The target is AlNc14C188G8365, a protein from Albugo, or possibly one domain of it. Its site consists of a short stretch of strand and several loops, including the start of the chain.

Target sequence: MQPPRYVKAASVTNNCAFAVQIVAIYGTDEQLQAGKEKIHVKKTVAVNECVTFTSQSFQMECWEEVAPLEAVEVEELRNAHDHNVKSSGKKRTYTPEATGIIDVLHLSINPHESNRFIVQCKE

Starting minibinder, 65 residues: GYHIVVLLSVVEDGYRYMIVRVRDEDDPERRLFYFFVVLDKNGKLVSIEQVDSEREAFEKMPPNQ

Modelled complex:
């Protein structure tokens, strides 16, 4: 018997030799079915940079409702020299597997010989 | 007044199970109060239990499917 999954936030470290674009996606399918829209937070993460995706909430009329973190999307960015970075590389989605309350999910984006990179949970 | 946050809401078998955190804005100690709340399919209150923490309320949630 396992408790439900409840991830509030994430900390993501980019250990690859290239920058990535990360999209944290908040909101459960139940919240979407109730007419809410998932919250997307996008950040560009440089080589060896660590970023935090903080907890998000829906603002209701008389209360707040927390939007749990449901997925982290990671996409390799290719730089054309001296130009804007455009997304054209490998893209992966990480969905948390552990159950229970996780205040901060700690993730690493690591190089992978066959798959370009992988997203791994540090704890 | 009250500042009310629904920390988690799960629907199982037609019931809604909620973890609610409340702060009384007039409380000089700024204490947080936690409740485990159950509503029926029509949104009517079935039960409400004050608990000592978010984790205590979470332990009362229905399990994952």
């Amino acid at each position: 018997m396992q408790p439900p999954r409840y991830v509030k936030a994430a900390s993501v470290t980019n250990n690859c030799a290239f920058a990535v674009q990360i999209v944290a996606i908040y909101g459960t399918d139940e919240q979407l079915q109730a007419g809410k829209e998932k919250i997307h937070v996008k950040k560009t993460v440089a080589v060896n940079e660590c970023v935090t995706f903080t907890s998000q909430s829906f603002q209701m009329e008389c209360w707040e409702e927390v939007a749990p973190l449901e997925a982290v999307e990671v996409e390799e960015l290719r730089n054309a020299h001296d130009h804007n970075v455009k997304s054209s590389g490998k893209k992966r989605t990480y969905t948390p597997e552990a159950t229970g309350i996780i205040d901060v999910l700690h993730l690493s984006i690591n190089p992978h010989e066959s798959n370009r990179f992988i997203v791994q949970c540090k704890e | 007044g009250y500042h009310i946050v629904v920390l988690l809401s799960v629907v199982e078998d037609g019931y809604r199970y909620m973890i609610v955190r409340v702060r009384d804005e007039d409380d000089p100690e700024r204490r947080l109060f936690y409740f485990f709340v159950v509503l029926d399919k029509n949104g009517k209150l079935v039960s409400i239990e004050q608990v000592d923490s978010e984790r205590e309320a979470f332990e009362k949630m229905p399990p994952n499917q």

The binder's first strand pairs with target Glu64 and Val66, while its helix lies against target Pro4, Gly100 and Ile101. All structures here are computed, and each outcome comes from comparing predicted interfaces, with nothing measured.

## Round 1: positions 7 and 58

Are L7H and F58Y together good or bad for predicted binding? Bad. On the binder's strand, His7 keeps leucine's backbone hydrogen bond to target Tyr6 and adds packing on Tyr6 and Val66. On the helix, Tyr58 gives up phenylalanine's packing on target Pro4 and Tyr6 but hydrogen-bonds to the backbone of Pro4 and Gly100. Either edit could be responsible, and the working design remains the starting one.

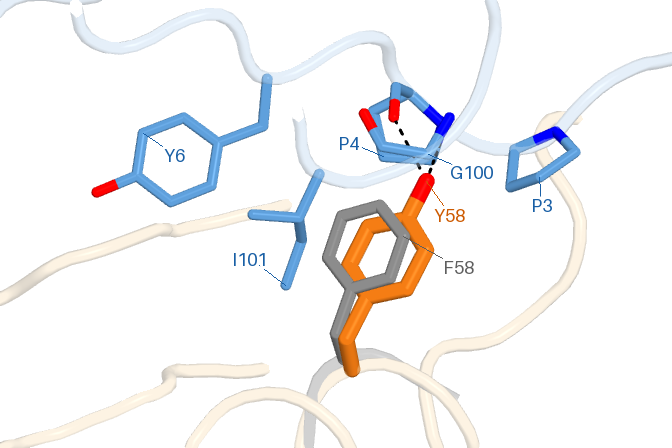
F58Y beside target Pro4, Tyr6 and Gly100, with the old side chain gray, the new one orange and target residues blue. Each close-up shows one of several predicted models, with close polar atoms joined by dashes; some don't hold up in repeat predictions, and the text doesn't count them.

## Round 2: positions 7 and 58

Which way does predicted binding move with L7I and F58L? Downward. Ile7 rests against target Tyr6 but lacks leucine's hydrogen bond to it, the smaller Leu58 no longer reaches that tyrosine, and binder Val11 leaves target Glu30. Weaker anchoring around Tyr6 may be the cost.

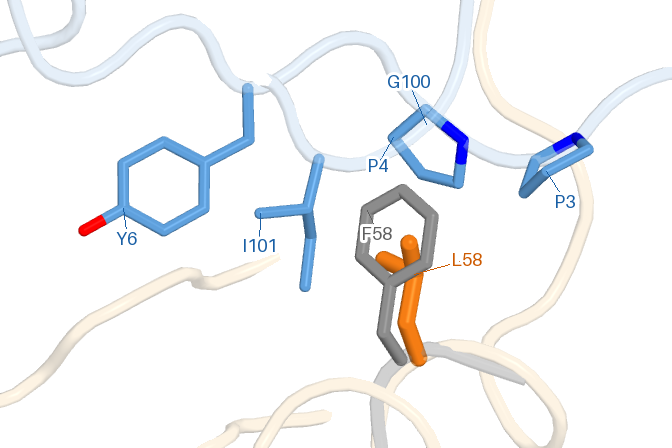
F58L near target Pro4, Tyr6 and Ile101.

## Round 3: positions 55 and 63

Suppose we introduce R55Q and P63G. What happens to binding? It likely improves. Helix residue Arg55 packs against target Ile101, which Gln55 only grazes. In the binder's tail, Pro63 lies on target Met1, whereas flexible Gly63 just brushes Met1 through Pro4. Elsewhere, binder Leu7 settles on target Tyr6 and binder Glu12 on Met1, though other packing is lost. The contacts offer no clear explanation, and both edits enter the working design.

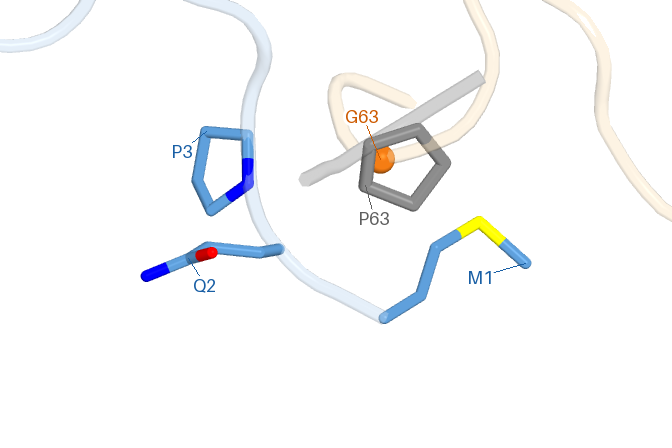
P63G beside target Met1, Gln2 and Pro3.

## Round 4: positions 3 and 12

Is predicted binding preserved with H3Y and E12R? Yes, essentially. On the first strand, Tyr3 hydrogen-bonds to target Glu64 as histidine does, and Arg12 takes over glutamate's packing on target Met1. That contact plausibly uses the side chain's carbon stem, whatever its charge. Neither edit is kept.

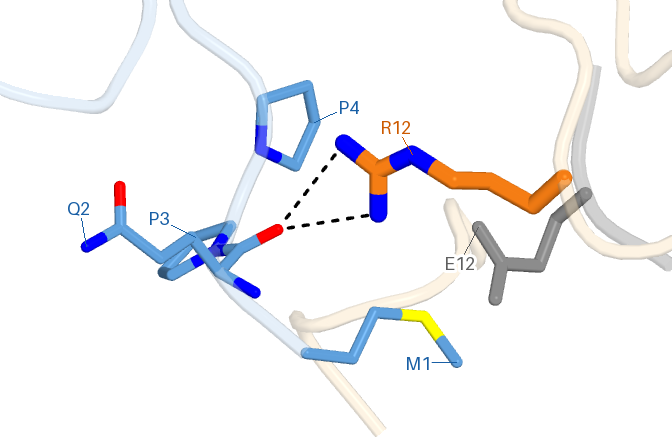
E12R near target Met1 through Pro4.

## Round 5: position 6

Is V6P good or bad for predicted binding? Very bad. Binder Val6 sits against target Trp63 and Glu65 and forms backbone hydrogen bonds with Glu64 and Val66. With proline, no reliable bound arrangement emerges. Proline lacks the amide hydrogen and restricts the backbone, so it probably breaks the strand pairing.

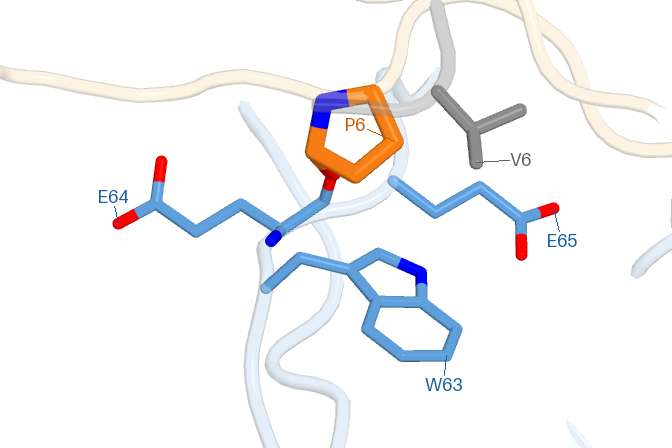
V6P opposite target Trp63, Glu64 and Glu65.

## Round 6: positions 12 and 54

In which direction do E12D and E54I take predicted binding? Sharply downward. The shorter Asp12 scarcely reaches target Met1. On the helix, Ile54 retains glutamate's contact with target Ile101 and removes a like charge near Asp103, but forfeits the salt bridge to Lys8. Binder Leu7 also loses its hydrogen bond to target Tyr6. The salt bridge is a reasonable suspect, though neither edit is tested alone.

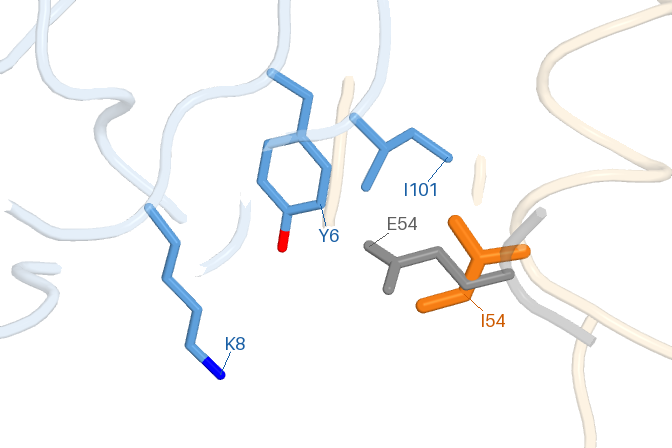
E54I near target Tyr6, Lys8 and Ile101.

## Round 7: positions 58 and 64

What would F58L with N64V do to binding? It would probably weaken greatly. Leu58 touches target Pro4, Gly100 and Ile101, just as phenylalanine does, and Val64 in the tail adds target Pro3 to asparagine's contact with Pro4. Binder Leu8, however, comes away from target Tyr6. Both variants carrying Leu58 fall behind, hinting that this spot prefers a ring, though each includes another edit.

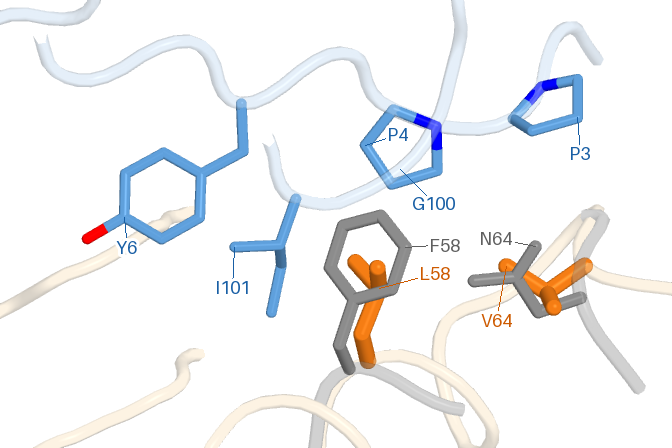
F58L and N64V around target Pro3, Pro4 and Ile101.

## Round 8: positions 7 and 54

Does predicted binding survive L7F and E54Y? No, it is greatly reduced. In the working design, Leu7 holds target Tyr6 and Glu54 pairs with target Lys8. With rings at both positions, the model cannot place the binder with confidence. Crowding or the missing negative charge could be responsible.

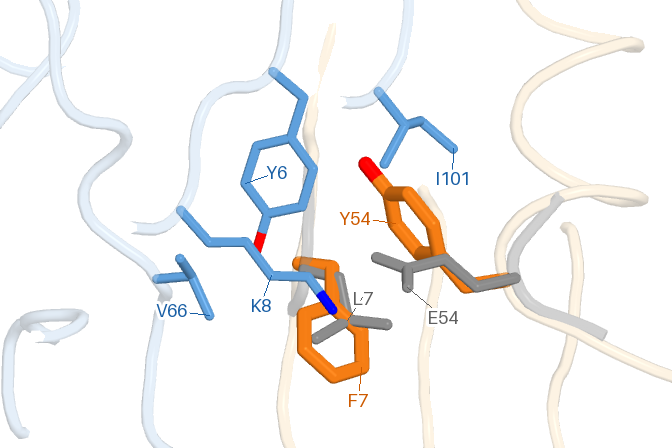
L7F and E54Y near target Tyr6, Lys8, Val66 and Ile101.

## Round 9: position 58

Is F58Y alone good or bad for predicted binding? Good. Tyrosine preserves the ring's packing on target Pro4, Gly100 and Ile101 and adds hydrogen bonds to the backbone of Pro4 and Gly100, so its hydroxyl seems well suited to these loops. Binder Leu8 and Val10 now meet target Pro4, which binder Asn64 leaves, and binder Glu54 hydrogen-bonds to target Tyr6.

F58Y joins the working design. Round 1's setback may therefore stem from L7H, although positions 55 and 63 also differ between the rounds.

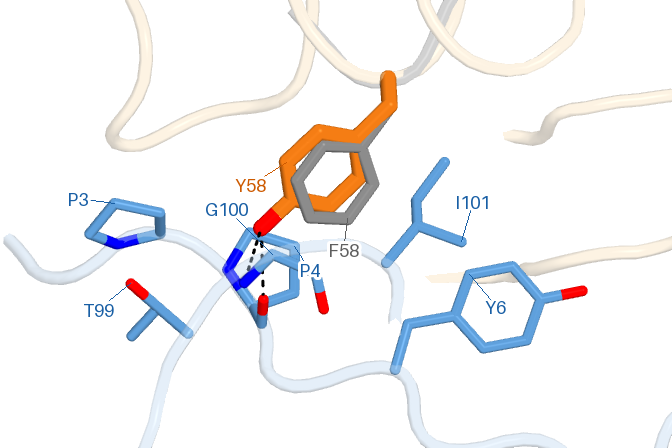
F58Y among target Pro4, Gly100 and Ile101.

## Round 10: positions 8 and 55

Where does predicted binding go with L8M and Q55Y? Down. On the strand, Met8 covers target Pro4 and Tyr6 as leucine does. Tyr55 leans on target Ile101 more than glutamine does and hydrogen-bonds to Asp103. Yet binder Glu54 loses its hydrogen bond to target Tyr6, which may outweigh those additions.

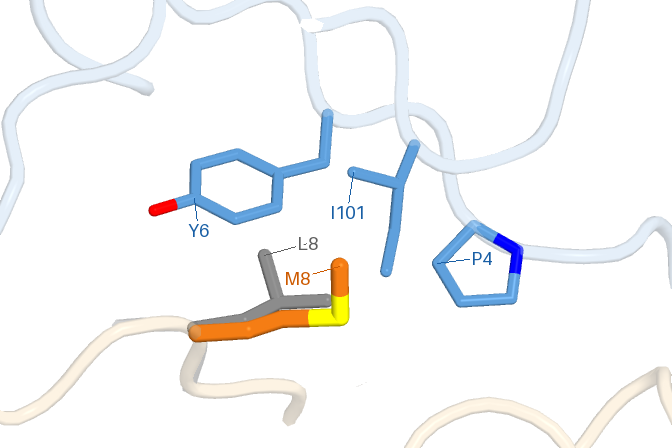
L8M beside target Pro4, Tyr6 and Ile101.

## Round 11: positions 12 and 55

Suppose we make E12L and Q55D. How does binding respond? It probably weakens. Leu12 keeps glutamate's contact with target Met1, and Asp55, like glutamine, only skims target Ile101. The contacts leave the decline unexplained, although extra negative charge in the region of target Asp103 could contribute.

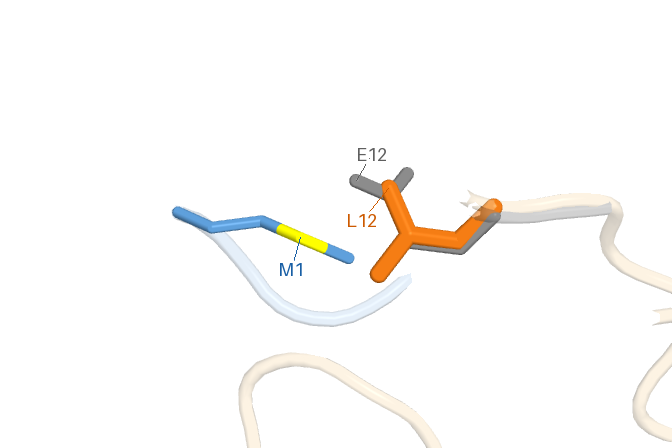
E12L next to target Met1.

## Round 12: position 8

Is predicted binding preserved with L8Y? No, it falls a long way. Tyr8 keeps leucine's contacts with target Pro4 and Tyr6 and extends to Pro68. But binder Val10 slips off target Pro4, and binder Asn64 off Pro3. The larger ring may gain its reach by disturbing the surrounding fit.

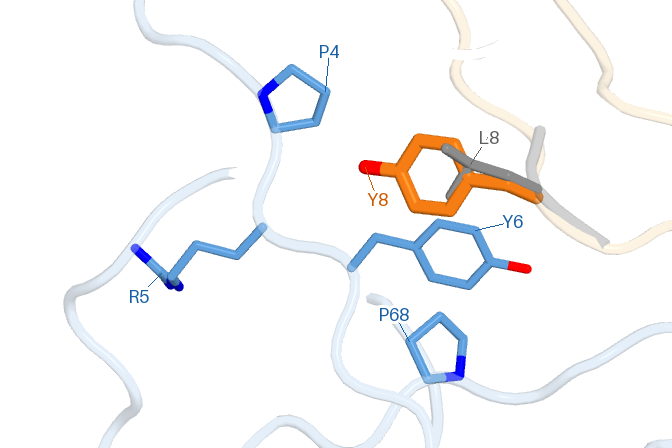
L8Y near target Pro4, Tyr6 and Pro68.

## Round 13: positions 4 and 8

Are I4T and L8A good or bad for predicted binding? Bad. Thr4 maintains isoleucine's packing on target Trp63 and backbone pairing with Glu64. Little Ala8 touches target Tyr6 but misses Pro4, as binder Val10 now does too. Binder Tyr58 and Met61 move onto target Tyr6, while binder Leu7 and Glu54 lose their hydrogen bonds to it. This suggests an underfilled position 8, though the more polar Thr4 may contribute.

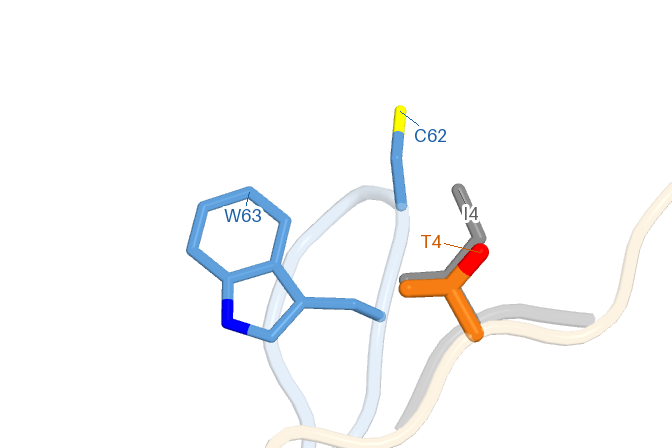
I4T beside target Cys62 and Trp63.

## Round 14: position 8

Which way does L8I send predicted binding? Steeply downward. Ile8 stays on target Tyr6 but loses leucine's contact with Pro4, and the hydrogen bond from binder Glu54 to Tyr6 disappears. Isoleucine matches leucine in size but branches closer to the backbone, so shape appears to matter here.

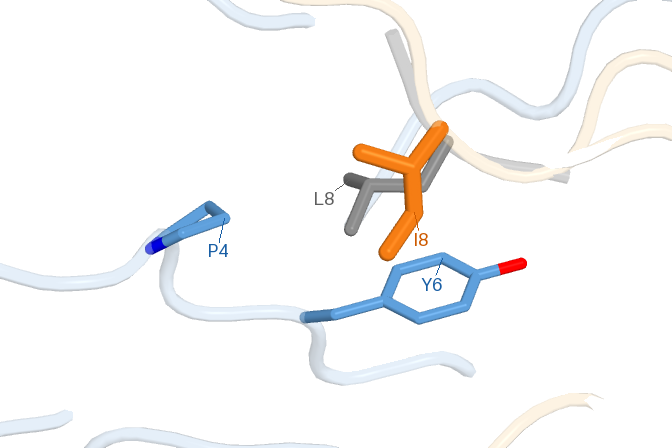
L8I beside target Pro4 and Tyr6.

## Round 15: position 58

What would happen to binding with Y58R? It would probably weaken drastically. Tyr58 combines ring packing with hydrogen bonds to target Pro4 and Gly100, whereas arginine yields no dependable model of the complex. It can donate hydrogen bonds too, but a flexible, charged chain presumably fits poorly between target Pro4 and Ile101.

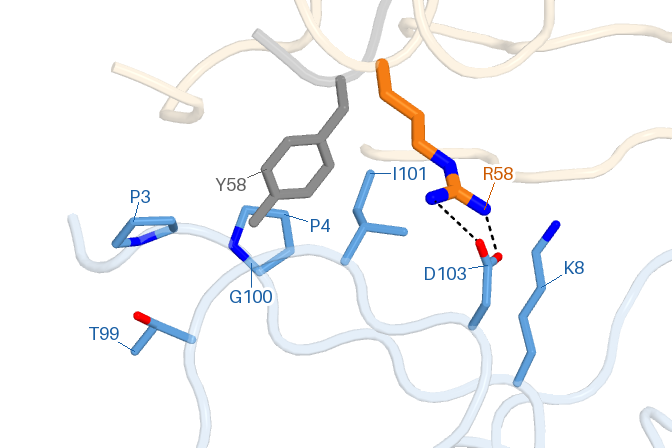
Y58R near target Pro4, Gly100, Ile101 and Asp103.

## Round 16: positions 8 and 58

Does predicted binding hold up with L8Y and Y58W? No, it is much reduced. Trp58 adds packing on target Tyr6 but lacks tyrosine's hydrogen bonds to the target backbone. Tyr8 and binder Val10 lose target Pro4, binder Glu12 leaves target Met1, and binder Glu54 no longer hydrogen-bonds to target Tyr6. Since L8Y alone causes a large drop, tryptophan's share is uncertain.

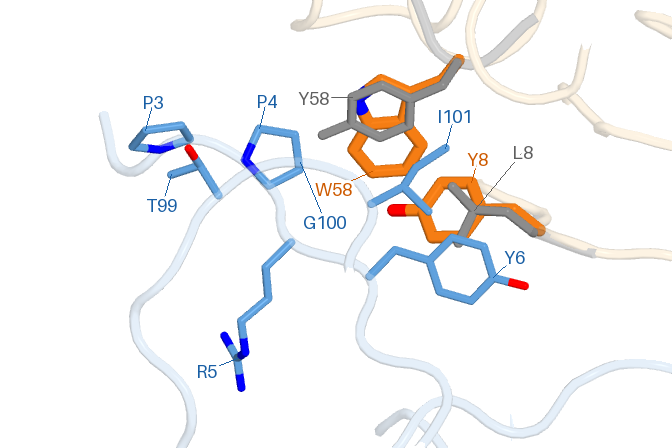
L8Y and Y58W around target Pro4, Tyr6, Gly100 and Ile101.

## Round 17: position 4

Is I4V good or bad for predicted binding? Neither. Like isoleucine, Val4 rests on target Trp63 and pairs its backbone with Glu64. Both side chains are nonpolar and suit strands, and the extra carbon seems dispensable. The working design keeps Ile4.

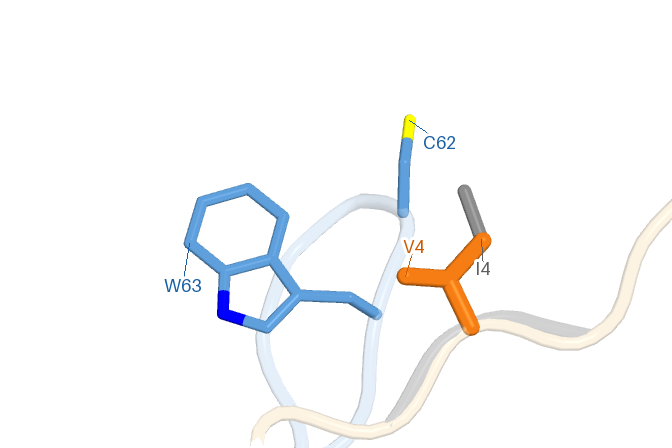
I4V beside target Cys62 and Trp63.

## What this target wants

The best design carries R55Q, F58Y and P63G. It is predicted to bind far better than the start, with a confidently modelled interface.

Final sequence: GYHIVVLLSVVEDGYRYMIVRVRDEDDPERRLFYFFVVLDKNGKLVSIEQVDSEQEAYEKMPGNQ

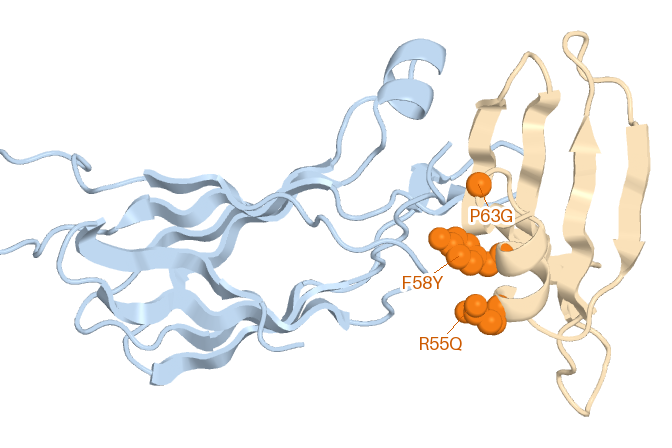
The whole final complex, with the target pale blue, the binder pale orange and side chains that differ from the start as orange spheres.

The predictions favor an unbroken binder strand paired with target Glu64 and Val66, with isoleucine or valine at binder position 4 and valine at 6 lying against target Trp63. They also favor leucine at binder positions 7 and 8, around target Tyr6. The evidence is firmer at 8, where both a ring and an earlier branch are costly on their own.

On the binder's helix, they favor tyrosine at 58, packing between target Pro4 and Ile101 while hydrogen-bonding to the target backbone. Glutamate at 54 appears valuable for reaching target Lys8 and Tyr6, although it is only ever replaced alongside another edit. Binder Gln55 and Gly63 are supported as a pair.

The clearest things to avoid in these predictions are proline at binder position 6, tyrosine or isoleucine at 8, and arginine at 58. Throughout, an added contact is worth judging by what its neighbors lose, especially around target Pro4 and Tyr6.